# Reading a nanobody interface on thioredoxin-2

A glutamate sits in the middle of an accessible strand of Pelobates thioredoxin-2, a negative charge among largely nonpolar neighbours. Here a nanobody meets that strand and the helices beside it. All structures and binding outcomes below come from computational prediction, and none is measured.

Target sequence: MIEVYDDDELRDKVKQCAGKLCVITFNSVGCGACKQTTKLLEGLSEQMPDVTFIKVDVKKADEFVQKYKISGVPAFMFLIDGVIAECFQGGNTDYLRKTIERLYSQC

Starting nanobody: QVQLVESGGGLVQAGDSLRLACAASGITGSIYLMGWFRQAPGKEREYIARIFWSDGSTYYADSVKGRYTISRDNAKNTAYLQMNSLKPEDTANYYCAALIQGLRDGILVWRLYWGQGTQVTVSS

Here is the predicted structure of the unmutated complex.
Amino acid sequence: MIEVYDDDELRDKVKQCAGKLCVITFNSVGCGACKQTTKLLEGLSEQMPDVTFIKVDVKKADEFVQKYKISGVPAFMFLIDGVIAECFQGGNTDYLRKTIERLYSQC
Amino acid sequence: QVQLVESGGGLVQAGDSLRLACAASGITGSIYLMGWFRQAPGKEREYIARIFWSDGSTYYADSVKGRYTISRDNAKNTAYLQMNSLKPEDTANYYCAALIQGLRDGILVWRLYWGQGTQVTVSS
Repeated sequence: MIEVYDDDELRDKVKQCAGKLCVITFNSVGCGACKQTTKLLEGLSEQMPDVTFIKVDVKKADEFVQKYKISGVPAFMFLIDGVIAECFQGGNTDYLRKTIERLYSQC
Repeated sequence: QVQLVESGGGLVQAGDSLRLACAASGITGSIYLMGWFRQAPGKEREYIARIFWSDGSTYYADSVKGRYTISRDNAKNTAYLQMNSLKPEDTANYYCAALIQGLRDGILVWRLYWGQGTQVTVSS
């Protein structure tokens, strides 16, 4: 899983995902639910080398947070061919897995 | 079920104006944003404009900035694209898209929906 540390890195990595599924997780330090969802995403990133998984601290992604009204962590944004297909918040690992599988089947 | 329906396309002369509309129906949650894409034959789909529903803030691609205006009518769940000073290179199929909130498996989710498209043809 790719870790980015500011909006410029995040934007650059998103651009490199053209024509692919891109999964962005917005986390924060000390977030218990973020640990659980990150563990799932790390495992999926090893199984799905053609999917780009990006982790960013919500405090480092102010442009995306403000633009997309992210109000809590963990938050997830799913892009297909650079276009947002879905967003949600909360640590529901079953929904997270199912969503990735569904969107992957659409690529 | 969510449905987006575009209208207002047609054949016009260079320099003319057109106004497209996109109406959302079957929604059970909030609209977060609506936007417009266009695709000319043999070209990739181009993201051209978008409006956030809560505050009305807008984005425009450089190719249309200054000529196109996006607006919304919250009561009708409708976005409008005013296209002025049209050029032959604006000829394309215009697609509305909207990021709409719904409840899925007990989770509030924003999901992208697409309209079927409306053709705009600008003759020289």

Numbering runs sequentially along each chain, without an antibody scheme. In the nanobody's CDR3 loop, W110 and L112 form backbone hydrogen bonds with target C87 and A85. Between them, R111 makes a salt bridge with the glutamate, E86, while lying near the target's positive R102. Binder I107 and V109 rest against target Y95, and CDR2 reaches target K67 and K69.

Each variant is built on the template, meaning the best design so far, initially the starting nanobody.

## The central strand and its flanks

V109F with R111K, compared with the template, is predicted to reduce affinity sharply. V109 fits against target E86 and Y95, whereas the larger phenylalanine only grazes them. K111 still touches E86 but loses the salt bridge, suggesting that positive charge alone cannot replace arginine's reach and forked tip. Either change could be responsible.

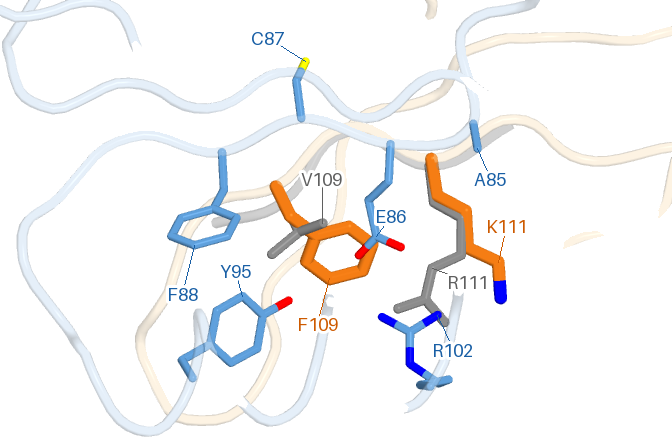
V109F and R111K, with old side chains gray, new ones orange, and target residues including E86 and Y95 blue. Only one of the repeated predictions is pictured each time, with dashes for its possible hydrogen bonds; some don't hold up in repeat predictions, and the text doesn't count them.

The variant carrying I107Y and L108V has much lower predicted affinity than the template. I107 nestles among target F88, N92 and Y95, while L108 only brushes F88. Tyrosine may be too bulky for the isoleucine's niche, but the variant cannot be placed reliably, so its contacts are unknown.

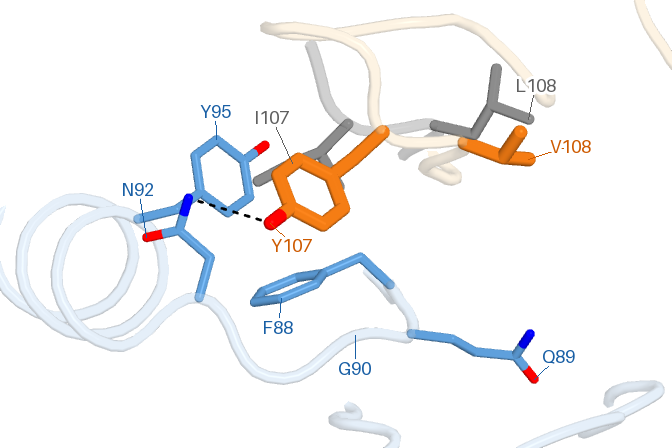
I107Y and L108V beside target F88, N92 and Y95.

With F52Y and R111Y, the modelled interaction is badly undermined. In the template, F52 lies against target K67 and R111 pairs with target E86. No dependable structure emerges, though losing a charge pair seems a likelier cause than adding a hydroxyl to the ring at 52.

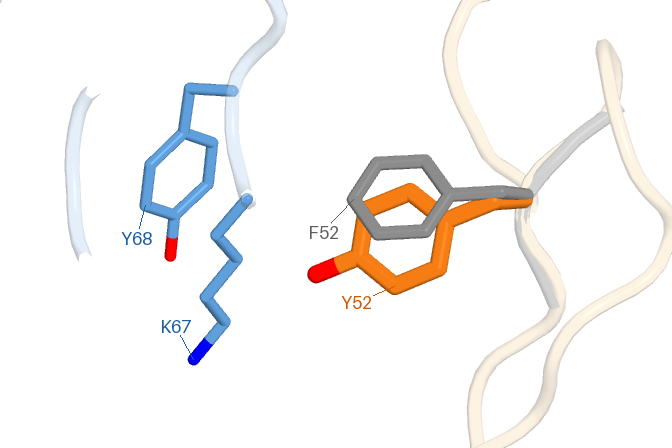
F52Y near target K67 and Y68, with the variant laid onto the template's pose.

Grafting L99F and I107Y onto the template is expected to loosen its grip greatly. Both replace aliphatic contacts with rings, at target I84 for L99 and around target F88 for I107. The binding mode is uncertain. A second setback with I107Y casts suspicion on it without isolating it.

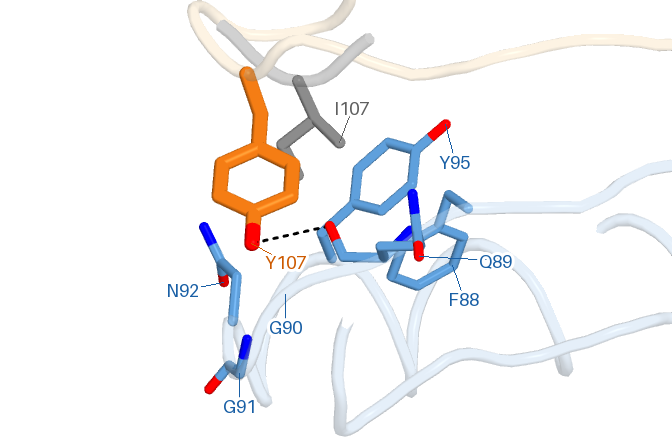
I107Y beside target F88, N92 and Y95.

L108Y with R111E is predicted to cut affinity far below the template's. Tyrosine at 108 remains at the fringe of target F88. Glutamate at 111 removes the like-charge pairing with target R102, but puts a negative charge against target E86, where the salt bridge was. That repulsion probably dominates.

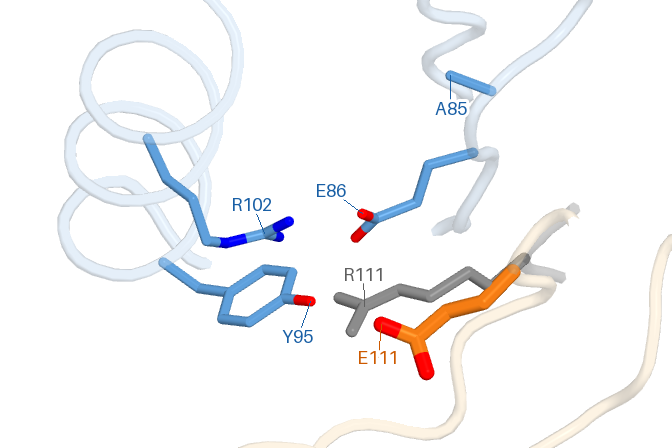
R111E with target E86, Y95 and R102.

For the variant with R111P and L112Y, computed affinity is far lower, and no trustworthy placement results. Proline cannot pair with target E86, and it constrains the backbone between the residues bonded to target C87 and A85. Tyrosine may also crowd the leucine's place against target I84.

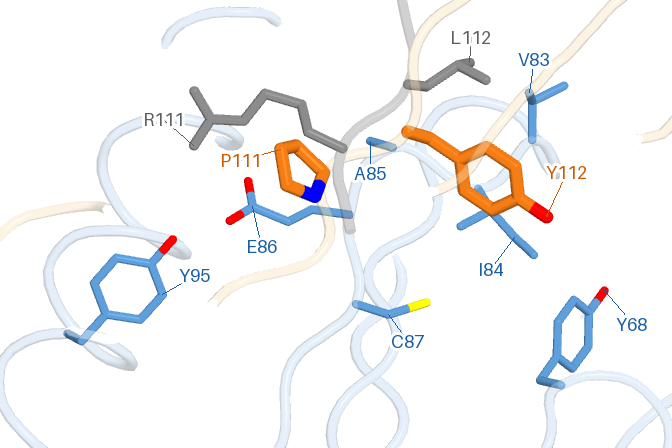
R111P and L112Y along target I84, A85, E86 and C87.

L99V and W110K together undermine the predicted interaction. The shorter valine loses the leucine's contact with target I84. K110 keeps both the backbone bond and the packing that tryptophan has with target C87. Farther away, binder F52 and D55 lose hold of target K67 and K69. These lost contacts may matter more than the missing tryptophan ring.

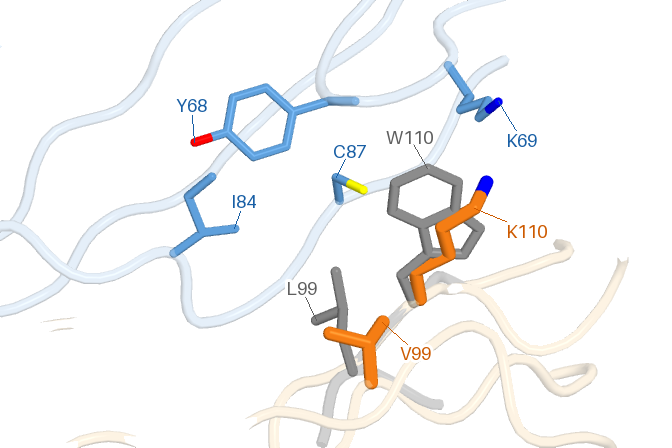
L99V and W110K with target Y68, I84 and C87.

Putting R111Q and L112F into the template greatly loosens its modelled grip. Neutral Q111 loses the bridge to target E86, while F112 retains contact with target I84 and the bond to A85. The nanobody shifts: its F37 and F52 leave target V83 and K67, and its framework E44 and Y47 engage target K15 and K67. The new contacts apparently do not compensate.

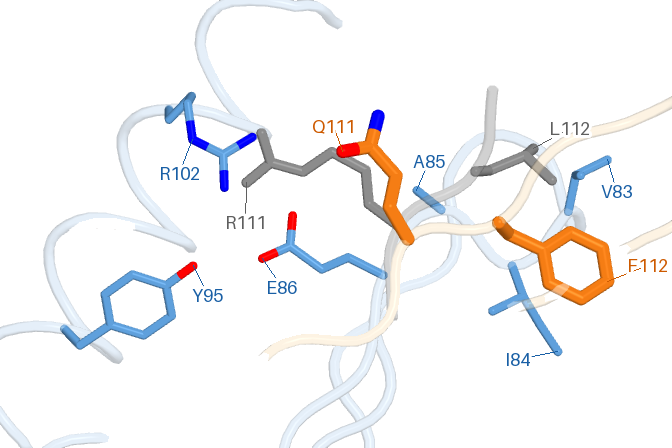
R111Q and L112F beside target I84, A85 and E86.

R111P with L112K is predicted to reduce affinity steeply. Proline again removes the partner of target E86, and lysine brings charge to the nonpolar patch at target I84 and A85. Both are plausible costs, although the complex is too uncertain to confirm either.

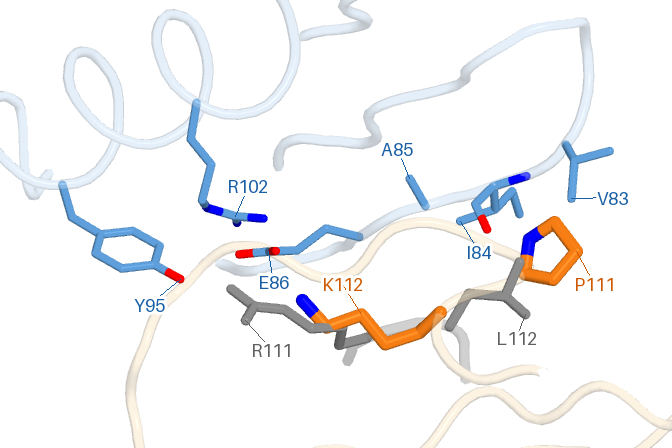
R111P and L112K laid onto the template's pose, near target I84, A85 and E86.

The variant combining V109I and R111Q also has much lower expected affinity, with no reliable geometry. Isoleucine adds just one carbon where valine meets target E86 and Y95. Glutamine removes the charge facing E86, which looks like the greater disruption, though crowding at 109 remains possible.

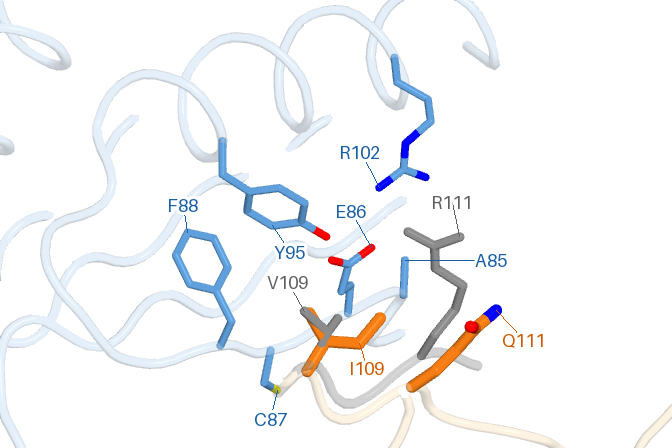
V109I and R111Q near target E86, F88 and Y95.

## The helix end at target K67 to K69

With Y32F and F52W, the predicted interaction is reinforced, and this variant becomes the template. Y32 in CDR1 has no consistent contact, but F32 settles against target Y68 and K69, perhaps because it has no hydroxyl to bury. W52 offers a broader ring to target K67, whose long hydrocarbon stem suits aromatic packing. The gain comes despite binder D55 losing its salt bridge to K69, and it belongs to the pair of changes.

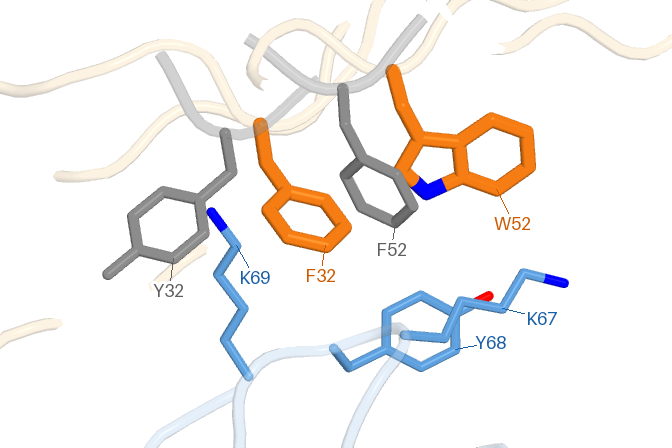
Y32F and F52W with target K67, Y68 and K69.

## CDR3 along target V83 to C87

Grafting D105T and L112I onto the new template leaves its predicted grip about unchanged, and neither is kept. Threonine touches target Y95 more lightly than aspartate does. I112 gives up contact with target I84 but preserves the backbone bond to A85, so an aliphatic residue of leucine's size seems acceptable.

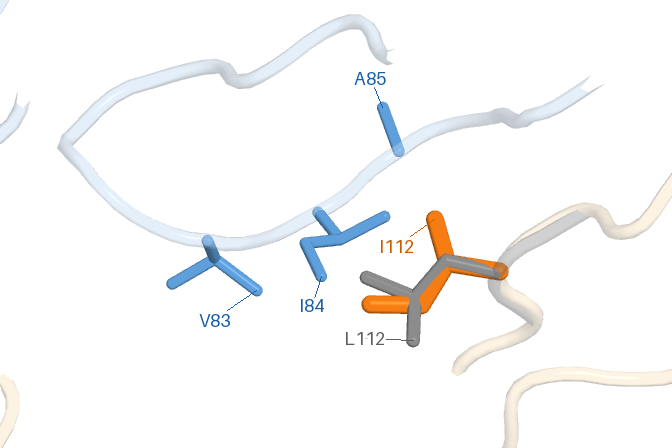
L112I beside target V83, I84 and A85.

W110Y with L112F, compared with the template, is predicted to reduce affinity greatly. The backbone bonds to target C87 and A85 survive, and F112 even adds contact with target V83. The contacts do not explain this loss.

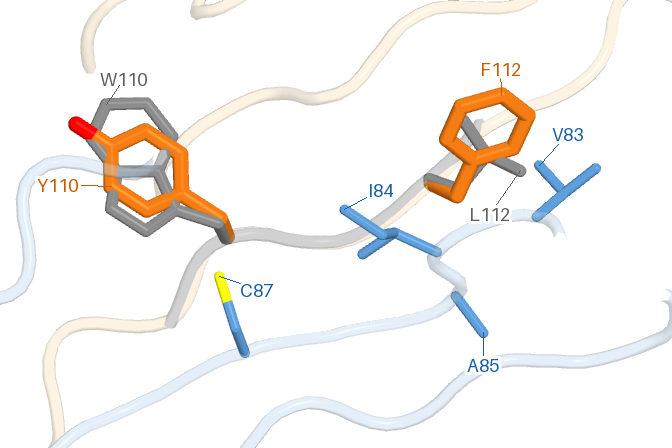
W110Y and L112F along target V83, I84, A85 and C87.

The variant with R104K and R111G has far lower computed affinity and no well-defined placement. In this template, R104 leans on target Y95, and R111 hydrogen-bonds to Y95 as well as pairing with target E86. Lysine keeps the charge at 104, whereas glycine deletes the side chain at 111, probably the costlier change.

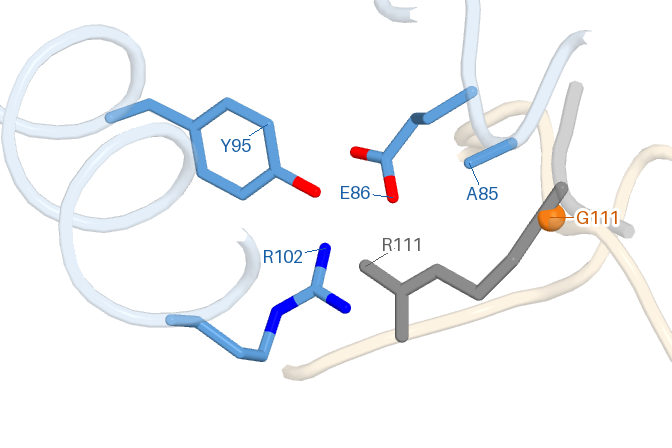
R111G laid onto the template's pose, with target E86, Y95 and R102.

L99F and L112R severely undermine the modelled interaction. F99 keeps the contact with target I84 and reaches E86. R112 retains leucine's contacts and adds hydrogen bonds to the backbone of target V83 and I84. These additions do not explain the outcome, though burying a charge on a nonpolar patch may cost more than they repay.

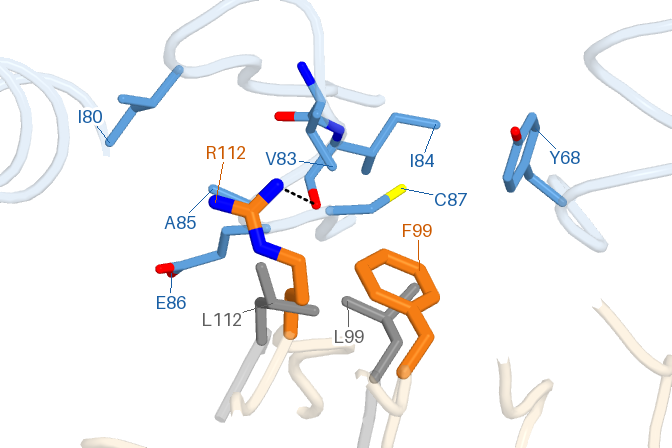
L99F and L112R with target V83, I84, A85 and E86.

Introducing W52N and R111Y is expected to weaken the template's grip drastically. Asparagine removes the broad ring against target K67, and tyrosine removes the charge facing target E86. The resulting arrangement is uncertain, but separate parts of the interface probably suffer together.

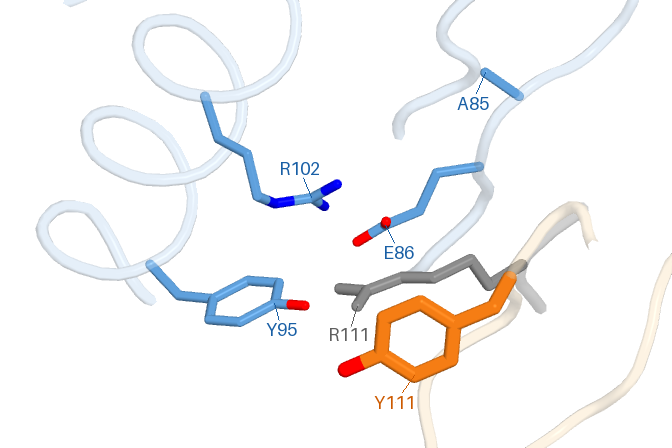
R111Y laid onto the template's pose, near target E86 and Y95.

R111S with L112V is predicted to lower affinity by a wide margin. Serine is neutral and probably too short to reach target E86 or Y95, while valine offers target I84 and A85 less surface than leucine. Without a credible structure, this remains inference.

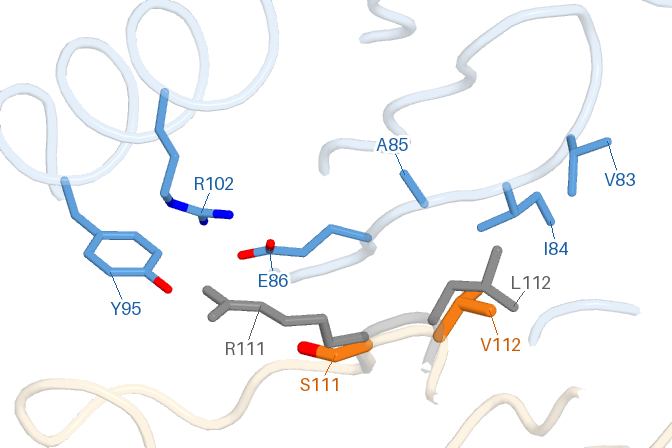
R111S and L112V beside target I84, A85, E86 and Y95.

## Between target K69 and C87

The variant carrying S54D and W110F has predicted affinity similar to the template's and is not carried forward. S54 only skims target K69, whereas D54 forms a salt bridge with it. F110 holds target C87 as tryptophan does. The bridge may gain little in competition with water, or the changes may offset each other.

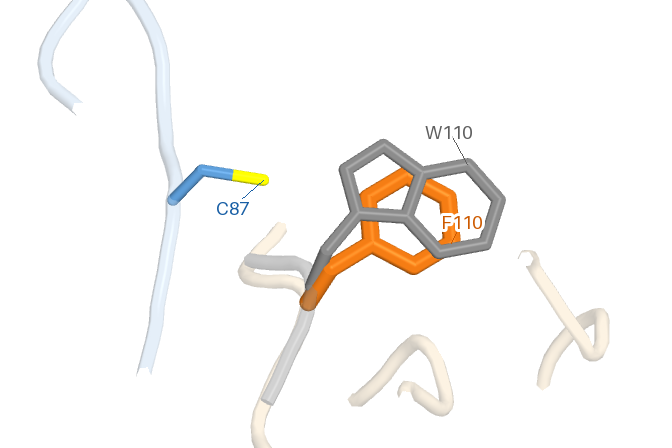
W110F beside target C87.

With G102T and W110K, the computed interaction is reinforced, and both changes enter the template. K110 gives up tryptophan's packing against target C87, keeps the backbone bond, and adds a hydrogen bond to the backbone of target Y68. T102 makes no lasting contact, though it could stiffen the loop. Binder W52 now bonds to the backbone of target K67, and binder L99 and V109 gain contacts with target Y68 and F88, while binder R104 and D105 leave target Y95. W110K accompanies a loss when paired with L99V on the earlier template, so its value may depend on its surroundings.

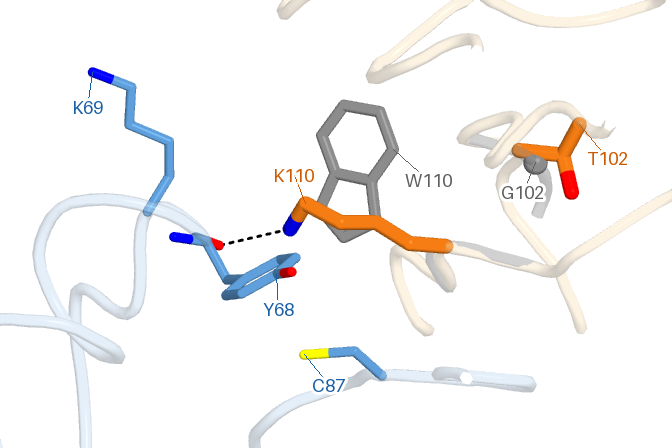
G102T and W110K with target Y68, K69 and C87.

## The whole interface

The best design carries Y32F, F52W, G102T and W110K, and is predicted to bind far better than the starting nanobody.

Final sequence: QVQLVESGGGLVQAGDSLRLACAASGITGSIFLMGWFRQAPGKEREYIARIWWSDGSTYYADSVKGRYTISRDNAKNTAYLQMNSLKPEDTANYYCAALIQTLRDGILVKRLYWGQGTQVTVSS

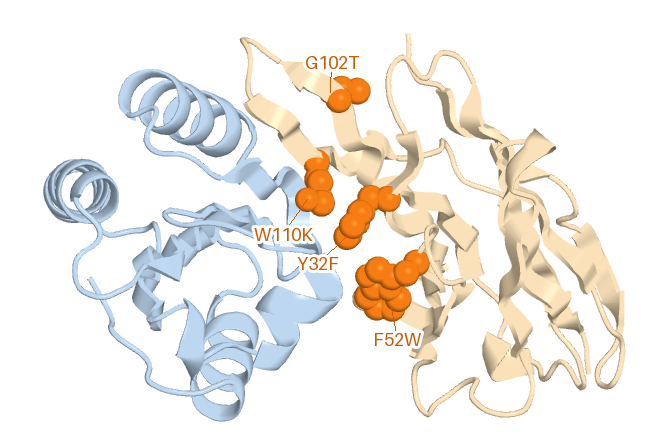
The final complex, with the target pale blue, the binder pale orange, and side chains that differ from the start as orange spheres.

The predictions favor a CDR3 that bonds backbone to backbone with target A85 and C87 and presents arginine at 111 to target E86. Every variant replacing that arginine fares far worse, even with lysine, although each also carries a second change.

Around this core, they favor aliphatic side chains on the binder: leucine at 99 and leucine or isoleucine at 112 near target I84 and A85, and isoleucine at 107 and valine at 109 against target F88 and Y95. Framework F37 covers target V83. At the helix end, the preferred combination is phenylalanine at 32 and tryptophan at 52. Position 110 needs no ring, and lysine there, together with threonine at 102, reaches the backbone of target Y68.

The predictions argue against replacing R111, putting rings at 99, 107, 109 or 112, or placing positive charge at 112. They also caution against judging a change by its new contacts alone, since added hydrogen bonds and salt bridges can accompany unchanged or much weaker predicted binding.